Biochemist: The target is a DUF4258 domain-containing protein from Alphaproteobacteria: MAMPFSLHLPARPIILIGVMTEKPEQKPKVISFGRSARECAEVIRSLAKESRNVFFSEHACERMEERGIMDTEALGVLRLGHIEGEPRQGEEPGEIVVKMVFAKKRERAIGVVTVILKGREKLLVSTVEWEDER

The starting design is a 72-residue minibinder: DDEEAFRRAAREIPTYSPEERAAALATMERFKEAILEESRRLMGGPPEGIVSASDARLYQLARQLIRRLRAQ

A model of the two together, with the target as the first chain:
């Protein structure tokens, strides 16, 4: 049976599986009140500069779609935002859950809940929301 | 540009017969699953059900297309 519609499917997502440059191992940081929040926010901003370090849960994708929030806007919050509240332990040992918030001038604020995964080399966005709809 | 061609085609989806719609849905579900499989490979392990940021737009578009086909 031929394809029943003219939709051209993109080639399988092409991701260059090249040699990733190894970064020097960072020493473990002791999480302390106040300082760990600032340090977590800086880790998130640094990792988010490279989109290959950022992943979205299917749930986060659904929320973005329902709320009309673009993936580029969520990435912008991770890159430019500030922590709201305190970092929390994630579901697995070594995971840190952080909420980042950002608004461009005269725009609605967006909140992004992200997990700094064990190893601190990747971010998993678990929730994205308009702050004025909480 | 494969992504742009996909976006254009998705905007112009015609109304299909039941057989055409079923085939289109099966195709789109496989495409969506391929994105998830590649995203997990790039992650290098758990968790499951993740989408790399580089494929997030394609994933969202695939979901929108599936919804539109189901609504026919």
């Amino acid at each position: 049976m031929a394809m029943p519609f003219s939709l051209h499917l993109p080639a399988r997502p092409i991701i260059l599986i090249g040699v990733m440059t190894e970064k020097p191992e960072q020493k473990p940081k002791v999480i302390s009140f106040g300082r760990s929040a600032r340090e977590c926010a800086e880790v998130i901003r640094s990792l988010a500069k490279e989109s290959r370090n950022v992943f979205f849960s299917e749930h986060a994708c659904e929320r973005m779609e329902e709320r009309g929030i673009m993936d580029t806007e969520a990435l912008g919050v991770l890159r430019l935002g500030h922590i709201e509240g305190e970092p929390r332990q994630g579901e697995e040992p070594g995971e840190i859950v952080v909420k980042m918030v950002f608004a461009k001038k005269r725009e609605r604020a967006i909140g992004v809940v992200t997990v700094i995964l064990k190893g601190r080399e990747k971010l998993l966005v678990s929730t994205v929301e308009w702050e004025d709809e909480r | 540009d494969d992504e742009e061609a996909f976006r254009r085609a998705a905007r112009e989806i015609p109304t299909y017969s039941p057989e055409e719609r079923a085939a289109a849905l099966a195709t789109m579900e496989r495409f969506k699953e391929a994105i998830l499989e590649e995203s997990r490979r790039l992650m290098g392990g758990p968790p499951e059900g993740i989408v790399s940021a580089s494929d997030a737009r394609l994933y969202q578009l695939a979901r929108q297309l599936i919804r539109r086909l189901r609504a026919q």

Where do they meet?

Structural biologist: A short binder strand and its flanking loops form backbone hydrogen bonds with target Val54, Phe56 and Glu58. Binder helix 2 covers target Phe55, while helix 3 faces the target's acidic Glu62, Glu65 and Asp71. All structures and outcomes here are computed, not measured.

Biochemist: What happens with p.Ala24Pro and p.Ala53Asp?

Structural biologist: Computed binding goes down sharply, leaving no reliable placement. Binder loop residue Ala53 normally nestles against target Ser51, Val54, Phe56 and Leu75, largely nonpolar surroundings that probably disfavor aspartate. Proline could also disrupt helix 2, so either edit may be responsible.

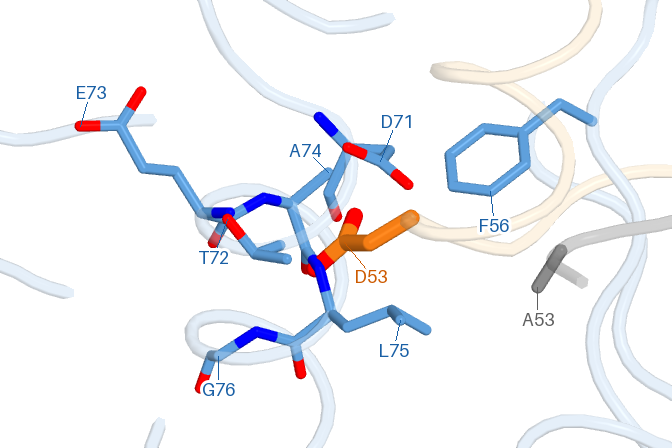
The p.Ala53Asp edit is overlaid on the parent pose near target Phe56, Asp71 and Leu75, with the old side chain gray, the new orange and target residues blue. Only one of the repeated predictions is pictured each time, with dashes for its possible hydrogen bonds; some don't hold up in repeat predictions, and the text doesn't count them.

Biochemist: And p.Leu36Ile with p.Ala53Glu?

Structural biologist: They come out far behind in the prediction. Binder position 36, in helix 2, still touches target Glu58. Binder Glu53 keeps the backbone bond but approaches target Asp71, suggesting charge repulsion. The binder shifts, and its Ile50 loses target Phe55.

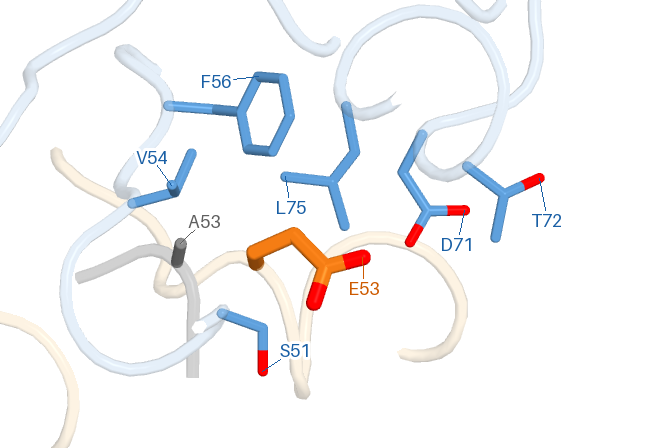
The p.Ala53Glu edit is shown with target Val54, Phe56, Asp71 and Leu75.

Biochemist: What about p.Ser52Gln, in the strand?

Structural biologist: Predicted binding is essentially unchanged, so the parent sequence stays. Glutamine retains contact with target Phe55 and reaches target Arg52, hydrogen-bonding to its backbone in a shifted pose. The added contacts bring no evident benefit.

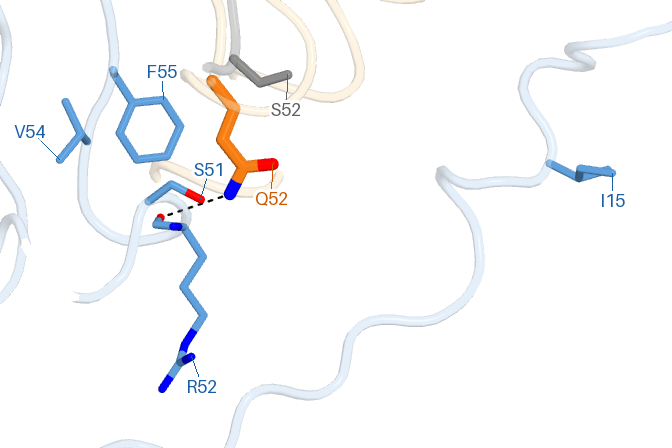
The p.Ser52Gln edit appears beside target Arg52 and Phe55.

Biochemist: The next step combines p.Glu20Ile and p.Met43Asp.

Structural biologist: That is predicted to diminish binding greatly, and the docking becomes uncertain. Both sit in helix 2. Binder Glu20 has no consistent partner, whereas Met43 lies against target Phe55, Leu117 and Lys122. A short, charged aspartate probably cannot replace that hydrophobic cover, though the edits are not separated.

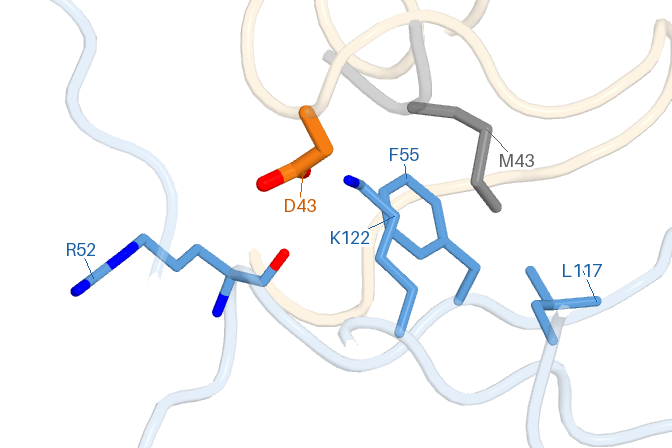
Target Phe55, Leu117 and Lys122 are drawn around p.Met43Asp.

Biochemist: How does p.Val51Asn fare?

Structural biologist: It falls far behind in the prediction, without a dependable pose. Binder Val51 pairs with the backbone of target Phe56 and touches target Cys61. Asparagine is polar and less inclined to form strands, so it may undermine both roles.

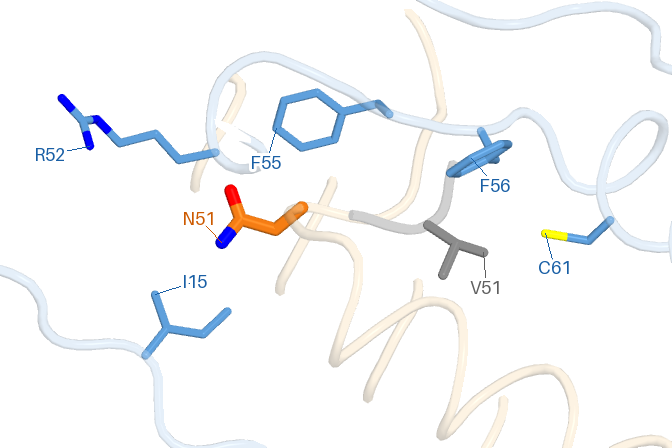
The p.Val51Asn edit is overlaid on the parent pose near target Phe56 and Cys61.

Biochemist: And p.Ala24Gly?

Structural biologist: Computed binding goes down steeply, and no convincing complex emerges. Binder Ala24 only grazes target Pro4, so contacts hardly explain this. Glycine's flexibility may destabilize helix 2.

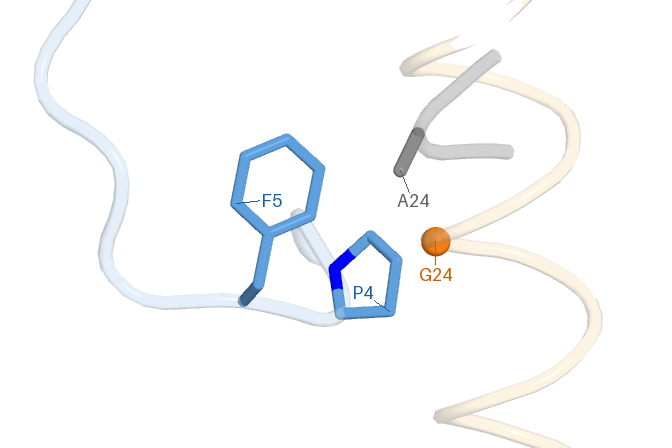
The p.Ala24Gly edit is overlaid on the parent pose beside target Pro4 and Phe5.

Biochemist: What do p.Ala10Leu and p.Leu36Pro do?

Structural biologist: They are predicted to diminish binding severely, leaving the placement unresolved. Binder Ala10, in helix 1, has no stable contact, while Leu36 rests on target Glu58. Proline lacks the backbone hydrogen a helix needs, making damage to helix 2 plausible.

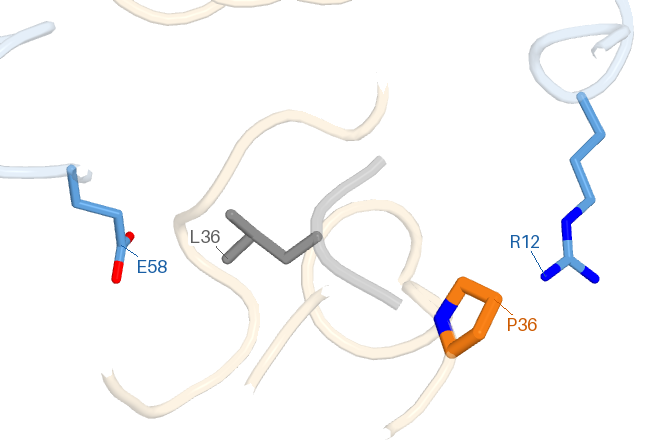
The p.Leu36Pro edit is overlaid on the parent pose near target Arg12 and Glu58.

Biochemist: What about p.Ala24Val with p.Arg63Lys?

Structural biologist: This step comes out behind in the prediction. In helix 3, binder Arg63 forms salt bridges with target Glu62 and Glu65; lysine, lacking arginine's broad charged group, keeps only Glu62. That loss may outweigh binder Val24 now touching target Phe5 and binder Gln60 bonding to the backbone of target Cys61.

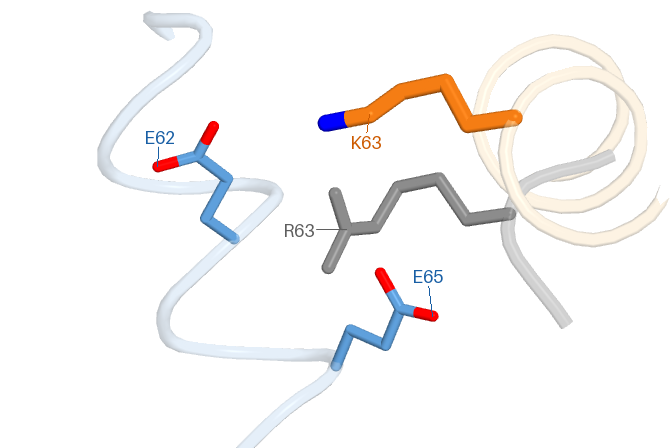
The p.Arg63Lys edit is shown with target Glu62 and Glu65.

Biochemist: And p.Ala53Gln with p.Arg63Glu?

Structural biologist: Computed binding goes far down, with no trustworthy arrangement. Glutamine may crowd the space binder Ala53 occupies, while glutamate would put negative charge opposite target Glu62 and Glu65. Either could account for it.

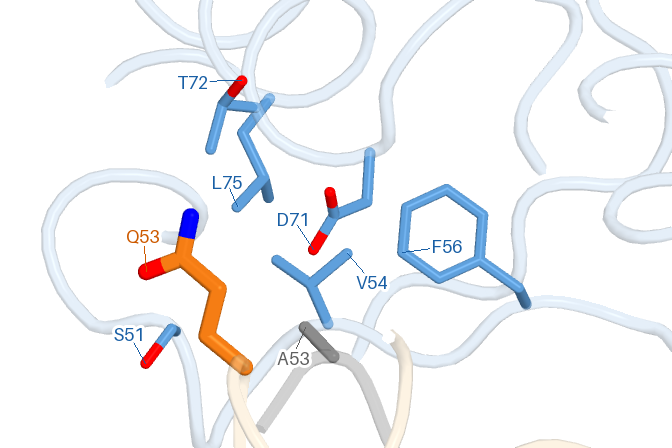
The p.Ala53Gln edit is overlaid on the parent pose near target Val54, Phe56 and Leu75.

Biochemist: Next come p.Ala56Gly and p.Arg63Phe, both in helix 3.

Structural biologist: The prediction puts them far behind and cannot settle on a pose. Glycine removes the methyl group that meets target Phe56 and Asp71, and phenylalanine cannot form arginine's salt bridges. Both losses may contribute.

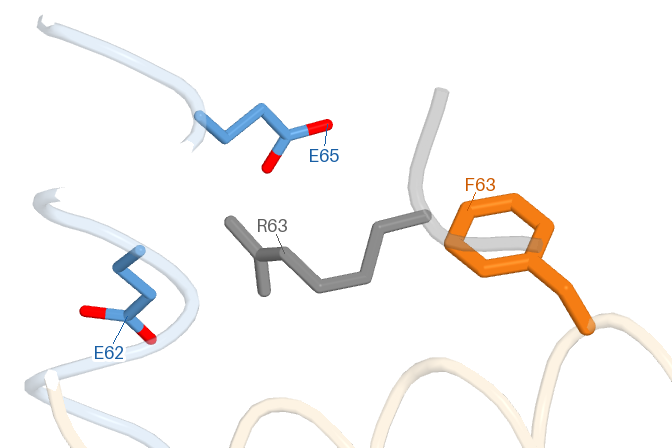
The p.Arg63Phe edit is overlaid on the parent pose beside target Glu62 and Glu65.

Biochemist: What does p.Ala5Glu do?

Structural biologist: It is predicted to boost binding and joins the parent sequence. Binder Ala5, in helix 1, merely brushes target His8, and glutamate finds no lasting partner, so contacts do not explain the gain.

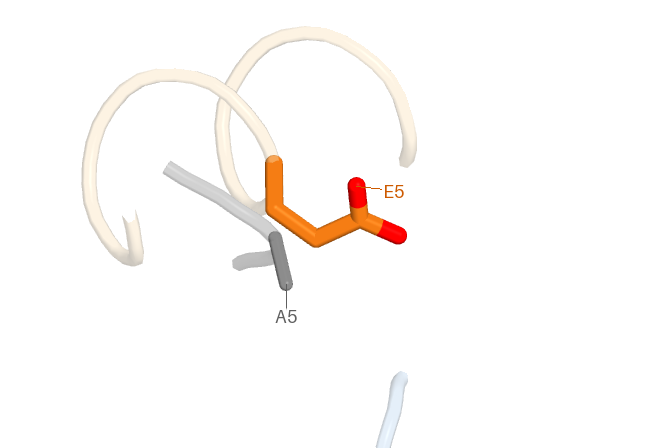
The p.Ala5Glu edit is shown with the old binder overlaid on the new pose.

Biochemist: From there, how about p.Leu36Phe and p.Glu38Met?

Structural biologist: Computed binding goes down. In helix 2, binder Phe36 still meets target Glu58, and position 38 remains unengaged. The pose moves, and binder Arg63 loses its bridge to target Glu62, perhaps an indirect effect of the bulkier ring.

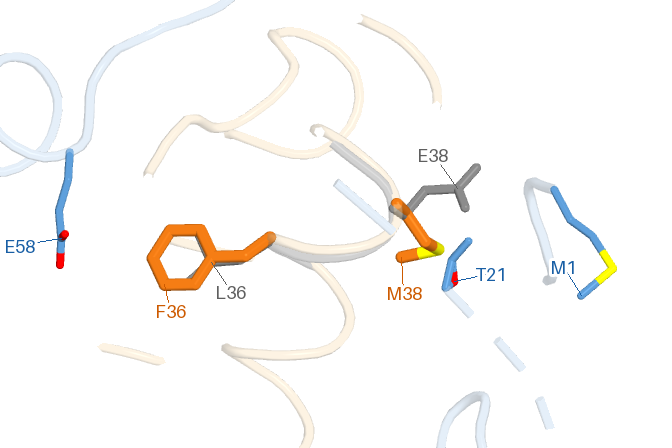
The p.Leu36Phe and p.Glu38Met edits appear with target Met1, Thr21 and Glu58, the old binder overlaid on the new pose.

Biochemist: And p.Ser54Ala, in the loop after the strand?

Structural biologist: It comes out behind in the prediction. Serine lightly touches target Arg12, Ser51 and Arg52; alanine holds no regular contact. Binder Met43 also loses target Lys122, and binder Arg63 its bridge to target Glu62. The hydroxyl may help position the loop.

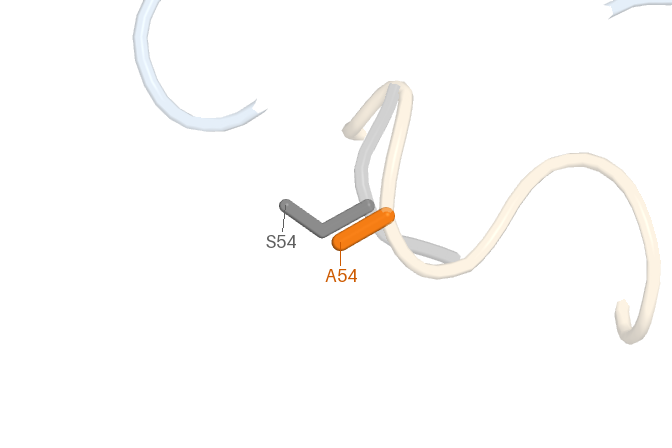
The p.Ser54Ala edit is shown with the old binder overlaid on the new pose.

Biochemist: What happens with p.Ala53Trp and p.Leu69Met?

Structural biologist: They are predicted to diminish binding greatly. Binder Trp53 keeps alanine's contacts and adds target Ser51, but the binder shifts and its Met43 leaves target Lys122. Position 69, in binder helix 3, stays outside the interface, so tryptophan's bulk is the likelier cause.

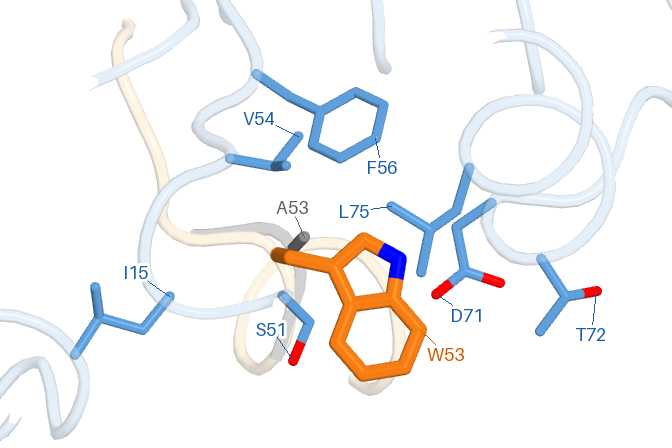
Target Ser51, Val54, Phe56 and Leu75 are drawn around p.Ala53Trp.

Biochemist: How do p.Ala26Glu and p.Ala56Val fare?

Structural biologist: Computed binding goes up, and both enter the parent sequence. Binder Val56 keeps target Phe56 and Asp71 and also reaches Cys61. As the pose adjusts, binder Ile50 gains packing against target Leu124, binder Tyr59 against target Glu58, and binder Gln64 hydrogen-bonds to target Glu65. Valine may fill the space better, although binder Glu26, without a partner in helix 2, could contribute.

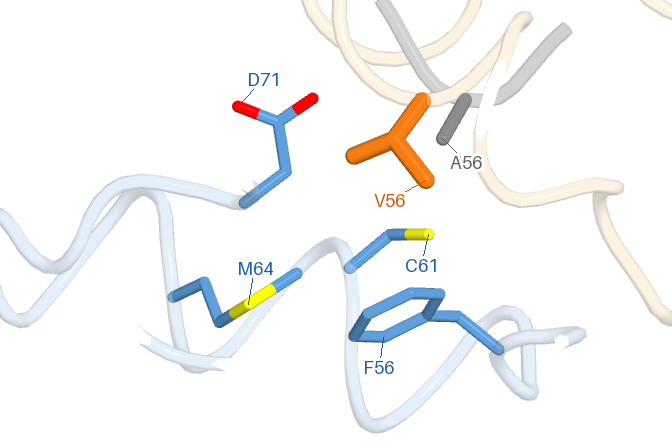
The p.Ala56Val edit appears with target Phe56, Cys61, Met64 and Asp71.

Biochemist: And p.Asp2Leu with p.Phe31Leu?

Structural biologist: The pair comes out ahead in the prediction and is kept. Binder position 2, in helix 1, has no persistent contact either way, and position 31, in helix 2, gives up target Phe5. The binder resettles, with its Met43 against target Arg120 and its Gly45 and Pro46 backbones hydrogen-bonding to that arginine. These contacts may explain the gain, but neither edit can be credited alone.

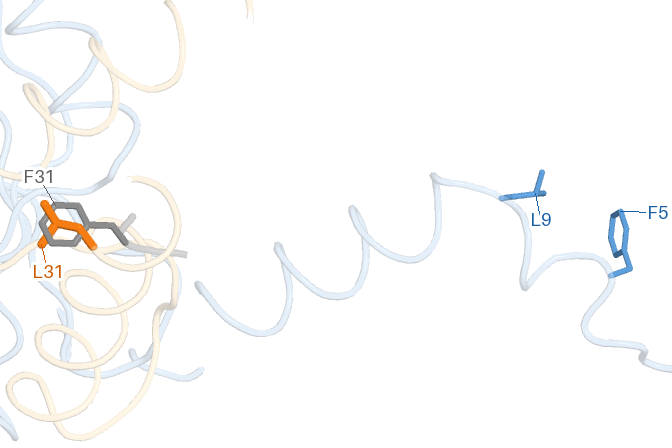
The p.Phe31Leu edit is shown with target Phe5 and Leu9.

Biochemist: Which design is best overall?

Structural biologist: The one carrying p.Asp2Leu, p.Ala5Glu, p.Ala26Glu, p.Phe31Leu and p.Ala56Val, far ahead of the start in the prediction and with a confidently modelled interface: DLEEEFRRAAREIPTYSPEERAAALETMERLKEAILEESRRLMGGPPEGIVSASDVRLYQLARQLIRRLRAQ

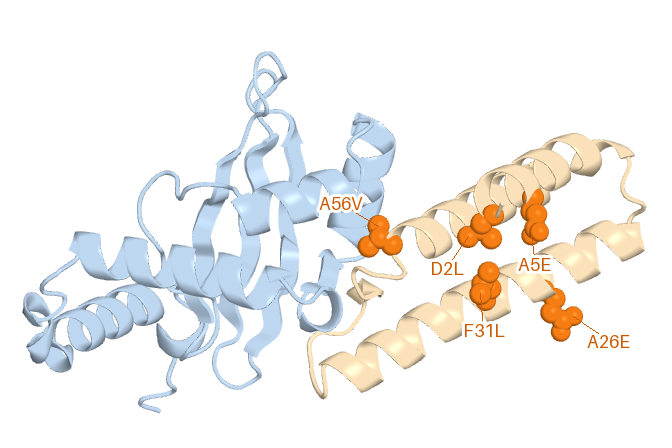
The final complex shows the target in pale blue, the binder in pale orange and side chains differing from the start as orange spheres.

Biochemist: So what does this target want from a binder?

Structural biologist: The predictions favor backbone pairing from binder Gly49, Val51 and Ala53 to target Glu58, Phe56 and Val54. Binder position 51 suits a nonpolar strand former and 53 a small side chain: every larger replacement there falls far behind, though always alongside another edit. Position 52 tolerates glutamine, while 54 prefers serine to alanine.

Around that strand, the favored design offers hydrophobic cover, with binder Leu42, Met43 and Ile50 over target Phe55, and binder Val56 against target Phe56 and Cys61. Its loop backbone engages target Arg120, and its Arg63 and Arg67 complement target Glu62 and Glu65. The predictions argue against acidic residues at binder positions 43, 53 and 63, against surrendering Arg63, and against proline or glycine at the helical positions tried.